# Reviewing a minibinder for a DUF551 domain-containing protein

The target is a DUF551 domain-containing protein, and the sequence used here may cover just one domain of it. Its binding site combines loops rich in acidic residues with short stretches of helix and strand that expose aromatic and polar side chains.

Target sequence: MTVINPIGYIKPERDPSGYWVHPDVPCLESNQEIEQWCDENNLECQAVYCQSDIDNFHPLWFSYFEEGDTNISAWEPTKPDGDGWFIAWIADNEDGPICMWVRPKNL

The binder is a 74-residue miniprotein with an opening loop and three helices.

Starting binder: VRYVNIFQFHPEYDFLARRYAAHAKSIYERRIIFAEIKLALIAEMPDLSPEEYEENRQFLLRRLRMNRRRLAAQ

Predicted complex (target, then binder):
């Protein structure tokens, strides 16, 4: 296995609506492409879905999930348990807002 | 409430949904296609508790309602 340019932490620069993609992440569309990318880069990947991360008192419960306002800047995605996690992207996909957390696999 | 990504268990329907959605004329239509396919599959998930089943079903129904309303308003 050859790792030519491993992805590393970059401070997310979320746009005014709260979205961001790490510059070293390629275009990934399907769940299968994402799993393959994680494996090829020796990454542990954990998706956090906004609808699972907030309760019904959060402003997005109404503004996004009932009204469809695409501004998710109020969402602060929860980091998974353990050390070394950093964000690869915050995006709105077919299942709603998602934050992909990644970290190097331990050997 | 824990969202369960049904396409994790049915990758063939992930591909099918993307093929149908390739002809969608808006993001709202695309989201409707995905949510409808996921609702059709949710009863076939063997490991959902009754609470998980109902919470995921209600999420998908809310997503359909919102996106249908947005589509109609275009």
């Amino acid at each position: 296995m050859t790792v030519i340019n491993p992805i590393g932490y970059i401070k997310p620069e979320r746009d005014p609506s709260g979205y961001w993609v790490h510059p070293d992440v390629p275009c990934l569309e399907s769940n299968q492409e994402i799993e393959q990318w994680c494996d090829e880069n020796n990454l542990e990947c954990q998706a956090v879905y906004c609808q699972s991360d907030i309760d019904n008192f959060h402003p997005l419960w109404f503004s996004y999930f009932e009204e469809g306002d695409t501004n998710i800047s109020a969402w602060e995605p929860t980091k998974p348990d353990g050390d070394g996690w950093f964000i690869a992207w915050i995006a709105d996909n077919e299942d709603g807002p998602i934050c992909m957390w990644v970290r190097p696999k331990n050997l | 409430v824990r969202y369960v990504n049904i396409f994790q268990f049915h990758p063939e329907y992930d591909f099918l949904a993307r093929r149908y959605a390739a002809h969608a004329k808006s993001i709202y239509e695309r989201r409707i296609i995905f949510a409808e396919i996921k609702l059709a599959l949710i009863a076939e998930m063997p490991d959902l508790s009754p609470e998980e089943y109902e919470e995921n079903r209600q999420f998908l129904l809310r997503r359909l309602r919102m996106n249908r309303r947005r589509l109609a308003a275009q």

Every structure and binding outcome here is computed, not measured. Each step applies substitutions to the binder's best version so far, called the working design, and is compared with it.

## 1. Arg2 to Lys, Arg18 to His, Arg31 to Tyr

Arg2, in the opening loop, grazes target Ser52. Arg18 in helix 1 contacts target Glu29 and Ser30 and forms a salt bridge with Glu94, while Arg31 in helix 2 forms one with target Asp92.

Predicted binding is far weaker, so the starting design stays. Lys2 still grazes the target, His18 has no steady partner, and Tyr31 rests against target Asn93 and Glu94. Losing both bridges may contribute, but the substitutions cannot be judged separately.

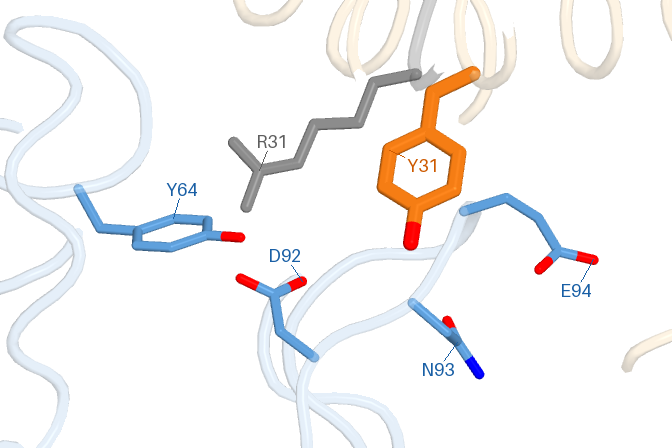
Arg31 to Tyr near target Asp92, Asn93 and Glu94, with the old side chain gray, the new one orange and target residues blue. Each close-up shows one of several predicted models, with close polar atoms joined by dashes; the description keeps to bonds found in a majority of the models.

## 2. Arg2 to Lys, Tyr3 to Phe, Pro46 to Asp

Arg2 lies at the interface's edge, and loop residue Pro46 has no lasting target contact. Tyr3 packs against target Tyr49, Gln51 and Asp95, hydrogen-bonding to Asp95 and, through its backbone, Ser52.

The variant is predicted to bind more weakly and is dropped. Neither Lys2 nor Asp46 engages the target. Phe3 loses the Tyr49 contact and has no hydroxyl for Asp95, a plausible cost.

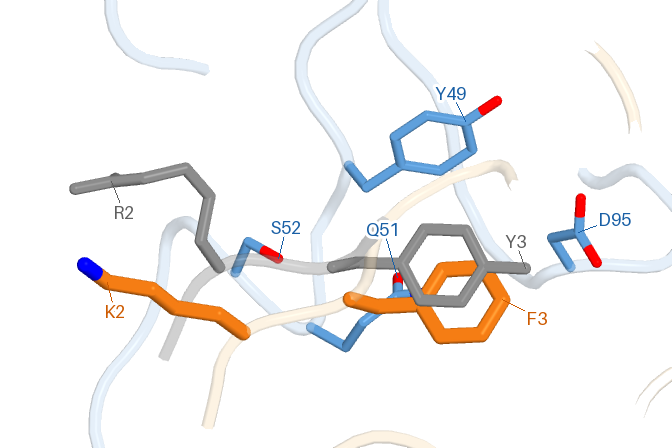
Tyr3 to Phe and Arg2 to Lys beside target Tyr49, Gln51, Ser52 and Asp95.

## 3. Tyr3 to Phe, Arg30 to Lys, Met66 to Val

Tyr3 bonds to target Asp95, Arg30 in helix 2 pairs with target Glu94, and Met66 in helix 3 lies against target Glu66 and Gly68.

Predicted binding drops sharply, and nothing is kept. The variant has no reliable placement on the target, so contacts cannot explain the loss.

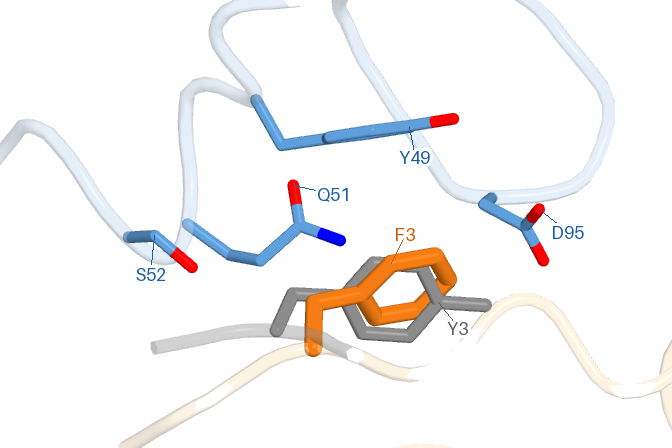
Tyr3 to Phe near target Tyr49, Gln51, Ser52 and Asp95.

## 4. Arg31 to Tyr, Met66 to Leu, Asn67 to His

Arg31 pairs with target Asp92, and Met66 touches target Glu66 and Gly68. Asn67, also in helix 3, has no steady partner.

Predicted binding is stronger, and all three enter the working design. Tyr31 packs against target Asn93 and Glu94, Leu66 meets target Phe65, and His67 touches target Glu94 and hydrogen-bonds to its backbone. Two rings against this loop may outweigh the lost Asp92 bridge. Tyr31 also appeared in step 1, so it does not guarantee a gain.

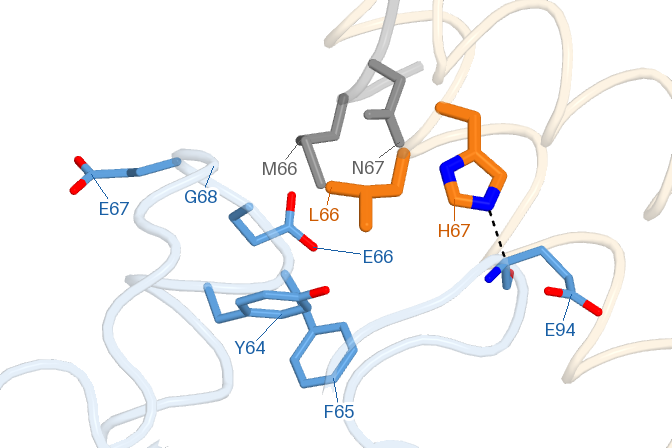
Met66 to Leu and Asn67 to His near target Phe65, Glu66, Gly68 and Glu94.

## 5. Phe7 to Asn, Gln8 to Val, Arg70 to Lys

In the opening loop, Phe7 brushes target Asn31 and Glu94, and Gln8 hydrogen-bonds to target Glu35. Arg70 in helix 3 packs against target Tyr64 and Gly68 and bonds to the Tyr64 backbone.

The set weakens predicted binding and is discarded. Asn7 only skims target Tyr49, Val8 loses contact, and Lys70 retains just Gly68. The missing hydrogen bonds are a possible cause.

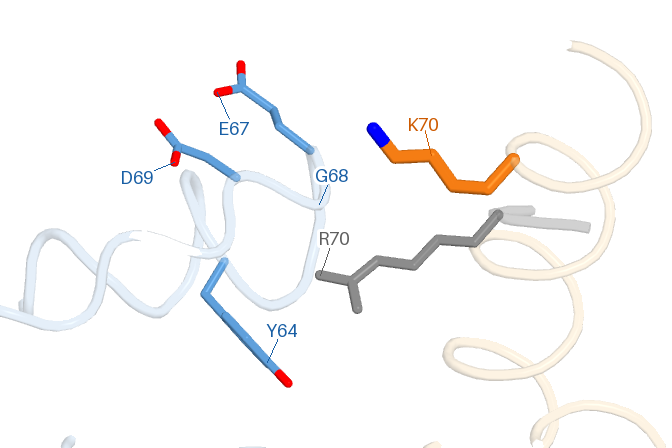
Arg70 to Lys near target Tyr64 and Gly68.

## 6. Tyr3 to Phe, Phe34 to Ile, Arg63 to Met

Tyr3 now contacts target Tyr49 and Asp95, and Phe34 in helix 2 rests on target Glu94. Arg63 in helix 3 touches target Asp95 and hydrogen-bonds to Gln51 and the Glu94 backbone.

Modelled binding is weaker, leaving the working design unchanged. Phe3 shifts to target Gln51, Ile34 keeps Glu94, and Met63 packs against Phe65 and Asp95. Positions 3 and 63 both lose their hydrogen bonds, which packing perhaps cannot replace.

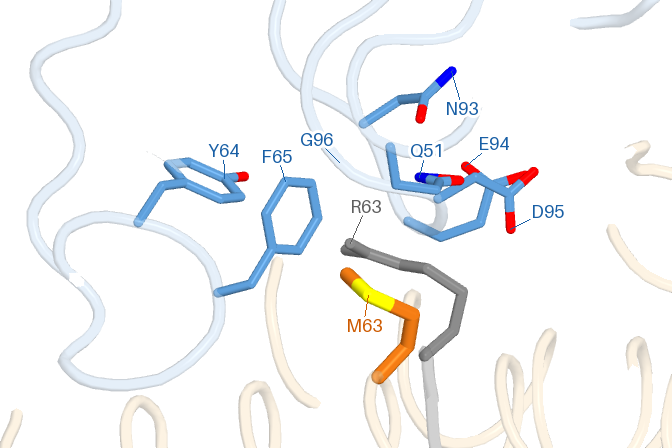
Arg63 to Met among target Gln51, Phe65, Glu94 and Asp95.

## 7. Phe7 to Tyr, Pro11 to Thr, Arg69 to Ser

Phe7 brushes target Asn31 and Glu94, and Pro11 in helix 1 grazes target Gln32. Arg69 in helix 3 forms a salt bridge with target Glu66 and bonds to the backbone of Phe65 and Glu66.

Much weaker predicted binding rules this set out. No dependable complex emerges, leaving the cause open, although serine lacks arginine's reach and charge.

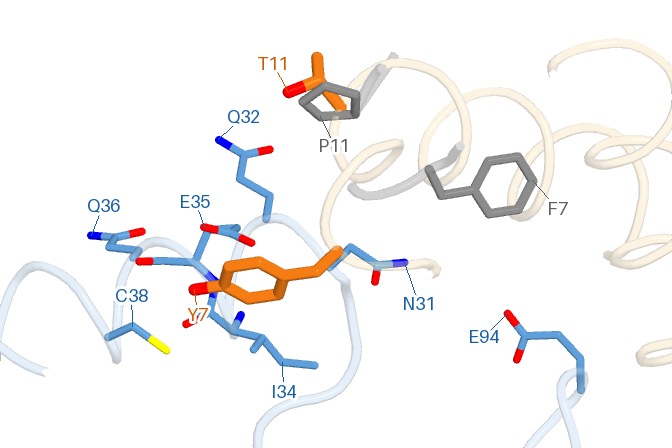
Phe7 to Tyr and Pro11 to Thr, overlaid on the working design's pose near target Asn31, Gln32 and Glu94.

## 8. Arg62 to Met

Arg62 in helix 3 lies against target Gln51, Trp61 and Phe65.

This substitution alone weakens predicted binding, so arginine stays. Met62 packs against the same three residues, but binder Phe59 and Arg63 lose their hydrogen bonds to target Gln51. Arginine may help position those neighbours, and its charge probably suits the acidic surface.

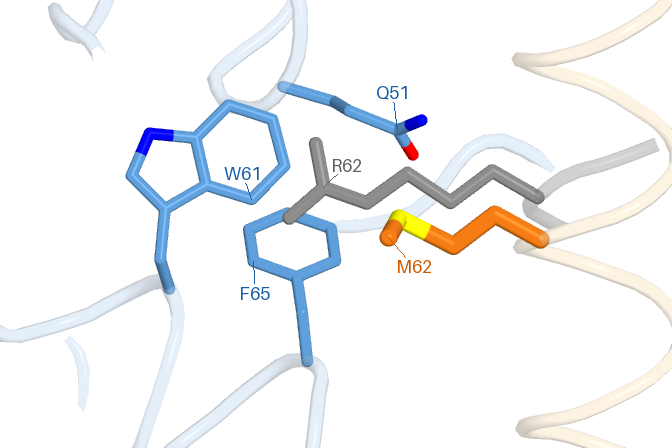
Arg62 to Met against target Gln51, Trp61 and Phe65.

## 9. Asn5 to His, Arg62 to Tyr, Arg63 to Gln

Asn5, in the opening loop, hydrogen-bonds to target Asn31. Arg62 covers target Gln51, Trp61 and Phe65, while Arg63 reaches Gln51, Glu94 and Asp95.

The prediction is for far weaker binding, and the set is dropped. His5 and Gln63 both bond to target Asp95, while binder Tyr3 loses its bond there. Tyr62 only skims the target. Competition for Asp95 and the removal of two positive charges could both contribute.

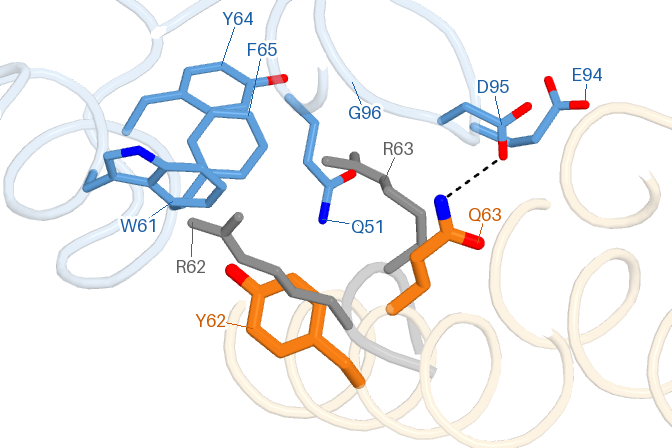
Arg62 to Tyr and Arg63 to Gln near target Gln51, Trp61, Phe65, Glu94 and Asp95.

## 10. Gln8 to Arg, Phe59 to Pro, Arg70 to Asn

Gln8 bonds to target Glu35, and Arg70 contacts target Tyr64 and Gly68. Phe59 in helix 3 packs against target Tyr49, Gln51 and Asp95, with a backbone bond to Gln51.

Predicted binding falls steeply, and none is retained. The variant cannot be placed with confidence. Proline may distort helix 3, though its effect is not isolated.

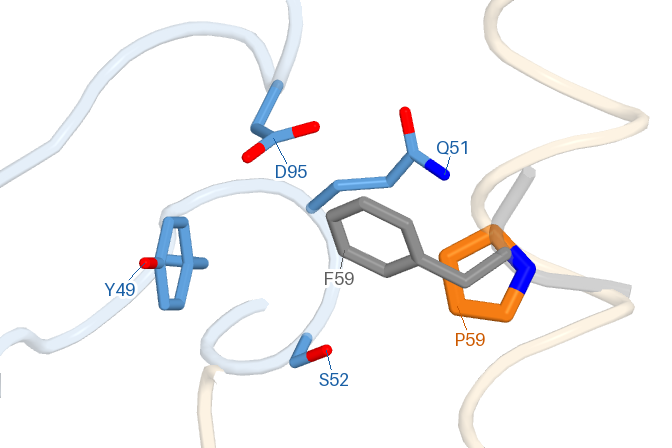
Phe59 to Pro, overlaid on the working design's pose near target Tyr49, Gln51 and Asp95.

## 11. Tyr3 to Phe

Tyr3 packs against target Tyr49 and Asp95 and hydrogen-bonds to the latter.

Tested alone, the substitution gives weaker predicted binding, so tyrosine remains. Phe3 keeps the packing and adds contacts with target Gln51 and Ser52, but cannot make the Asp95 bond. The hydroxyl appears to matter more than those additions, consistent with steps 2, 3 and 6.

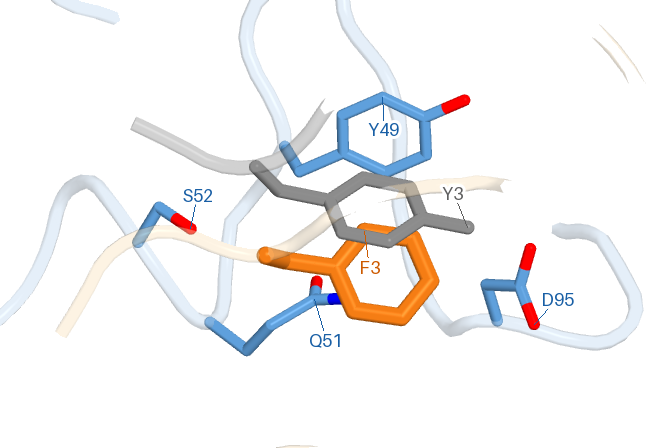
Tyr3 to Phe beside target Tyr49, Gln51, Ser52 and Asp95.

## 12. Arg18 to Lys, Phe59 to His, Arg63 to Thr

Arg18 touches target Ser30 and bonds to the Glu29 backbone. Phe59 sits against target Tyr49, Gln51 and Asp95, and Arg63 contacts Gln51, Glu94 and Asp95.

Together they strengthen predicted binding and join the working design. Lys18 keeps only target Ser30. His59 packs against target Tyr49 and Gln51 and hydrogen-bonds to Gln51 and the Asp95 backbone, while Thr63 preserves the Glu94 backbone bond and Asp95 packing. A polar ring beside a small hydrogen-bond donor may fit this patch better, though the credit cannot be divided.

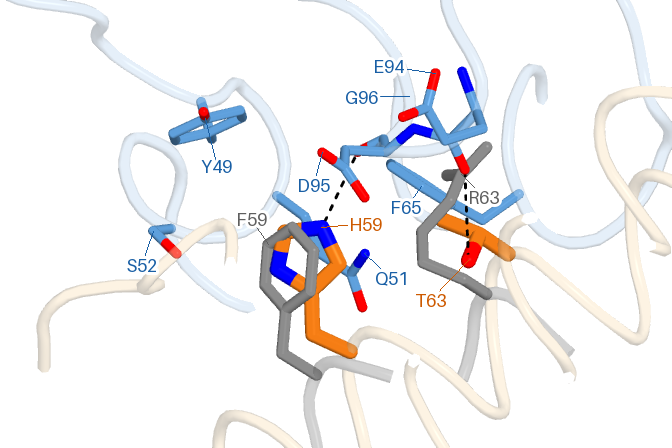
Phe59 to His and Arg63 to Thr near target Tyr49, Gln51, Glu94 and Asp95.

## 13. Phe7 to Val, Lys18 to Arg, Arg70 to Trp

Phe7 grazes target Asn31 and Glu94, and Lys18 touches target Ser30. Arg70 now forms a salt bridge with target Asp92, besides contacting Tyr64 and the Gly68 backbone.

Binding is predicted to be much weaker, and the set is abandoned. Tryptophan cannot form that bridge, but without a trustworthy pose the cause is uncertain.

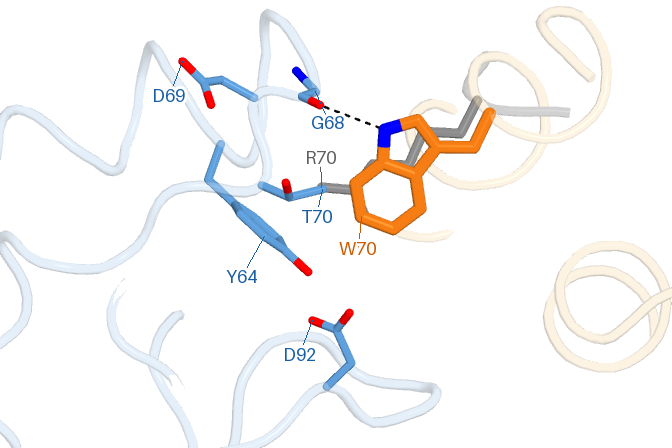
Arg70 to Trp near target Tyr64, Gly68 and Asp92.

## 14. Tyr3 to Leu, Arg62 to Ile, Arg70 to Pro

Tyr3 bonds to target Asp95. Arg62 bonds to target Gln51 and touches Trp61, and Arg70 pairs with target Asp92.

A large loss in predicted binding leaves the working design in place. No reliable arrangement is found. The loss may reflect three polar side chains becoming nonpolar, or proline disturbing the helix.

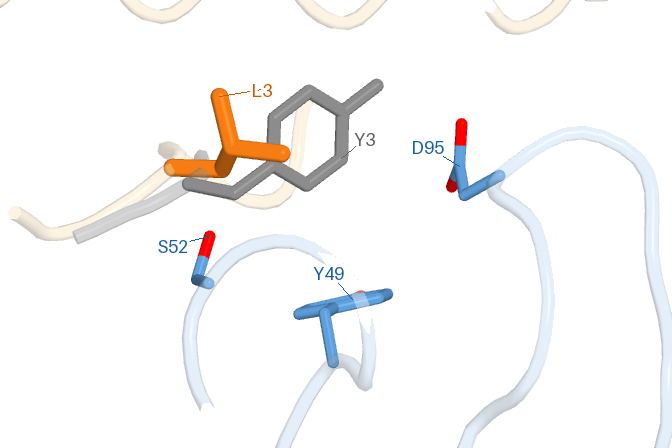
Tyr3 to Leu, overlaid on the working design's pose near target Tyr49, Ser52 and Asp95.

## 15. Thr63 to Met

Thr63 hydrogen-bonds to the backbone of target Glu94 and packs against Asp95.

Predicted binding weakens, so threonine stays. Met63 touches more of the target (Tyr64, Phe65, Asp95 and Gly96) but loses the hydrogen bond, and binder Arg62 releases target Gln51. Arginine and threonine both reach the Glu94 backbone, whereas the methionine and glutamine variants do not, suggesting that this bond matters more than bulk.

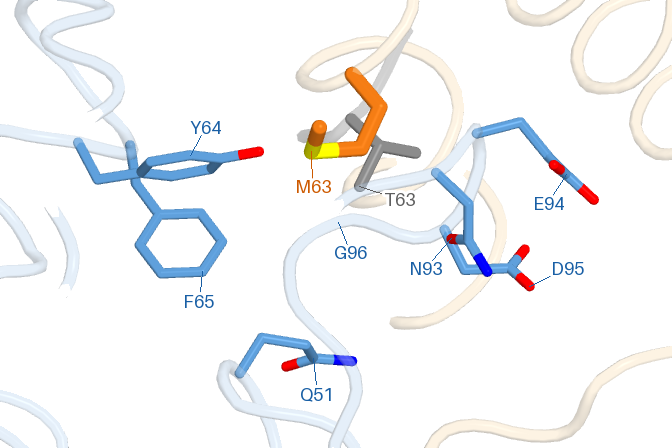
Thr63 to Met among target Tyr64, Phe65, Glu94, Asp95 and Gly96.

## 16. Lys18 to His

Lys18 packs against target Ser30 without a hydrogen bond.

Predicted binding is stronger, and histidine is kept. His18 retains target Ser30 and bonds to the Glu29 backbone, while binder Phe7 and Asp14 gain bonds to target Gln32. The compact ring may help seat helix 1. It made no steady contact in step 1, so its benefit probably depends on the surrounding design.

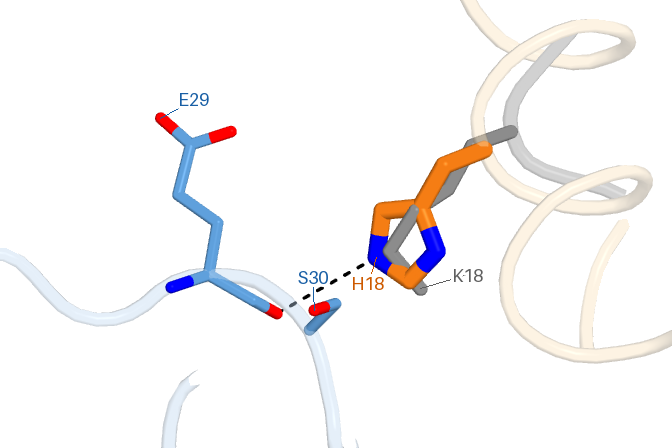
Lys18 to His beside target Glu29 and Ser30.

## The resulting design

The design from step 16 is the best overall, with a confidently modelled interface and far stronger predicted binding than the start. It carries His18, Tyr31, His59, Thr63, Leu66 and His67.

Final binder: VRYVNIFQFHPEYDFLAHRYAAHAKSIYERYIIFAEIKLALIAEMPDLSPEEYEENRQHLLRTLRLHRRRLAAQ

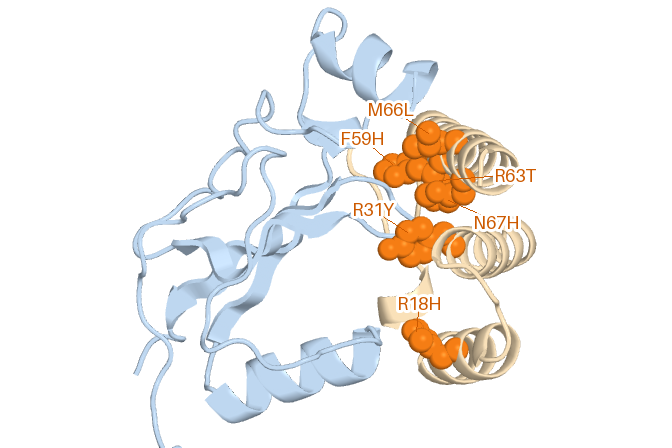
The whole final complex, with the target pale blue, the binder pale orange and side chains that differ from the start as orange spheres.

## What this target wants

The predictions favor surrounding the target's Asp92 to Asp95 segment with rings, hydrogen-bond donors and positive charges. Binder Tyr3 supplies a hydroxyl to target Asp95, Thr63 and His67 bond to the Glu94 backbone, and Tyr31 and Phe34 pack alongside. Binder Lys38 and Arg70 provide salt bridges. On the flanks, binder His59 and Arg62 hold target Gln51, while Asp14 and His18 engage the target's Glu29 to Gln32 stretch.

Single substitutions give the firmest support: the predictions favor tyrosine at binder position 3, arginine at 62, threonine over methionine at 63, and histidine over lysine at 18. The other preferences rest on grouped changes or modelled contacts. They argue against replacing Arg70 or putting proline in helix 3, while the single substitutions warn against trading polar side chains at this interface for hydrophobic packing alone.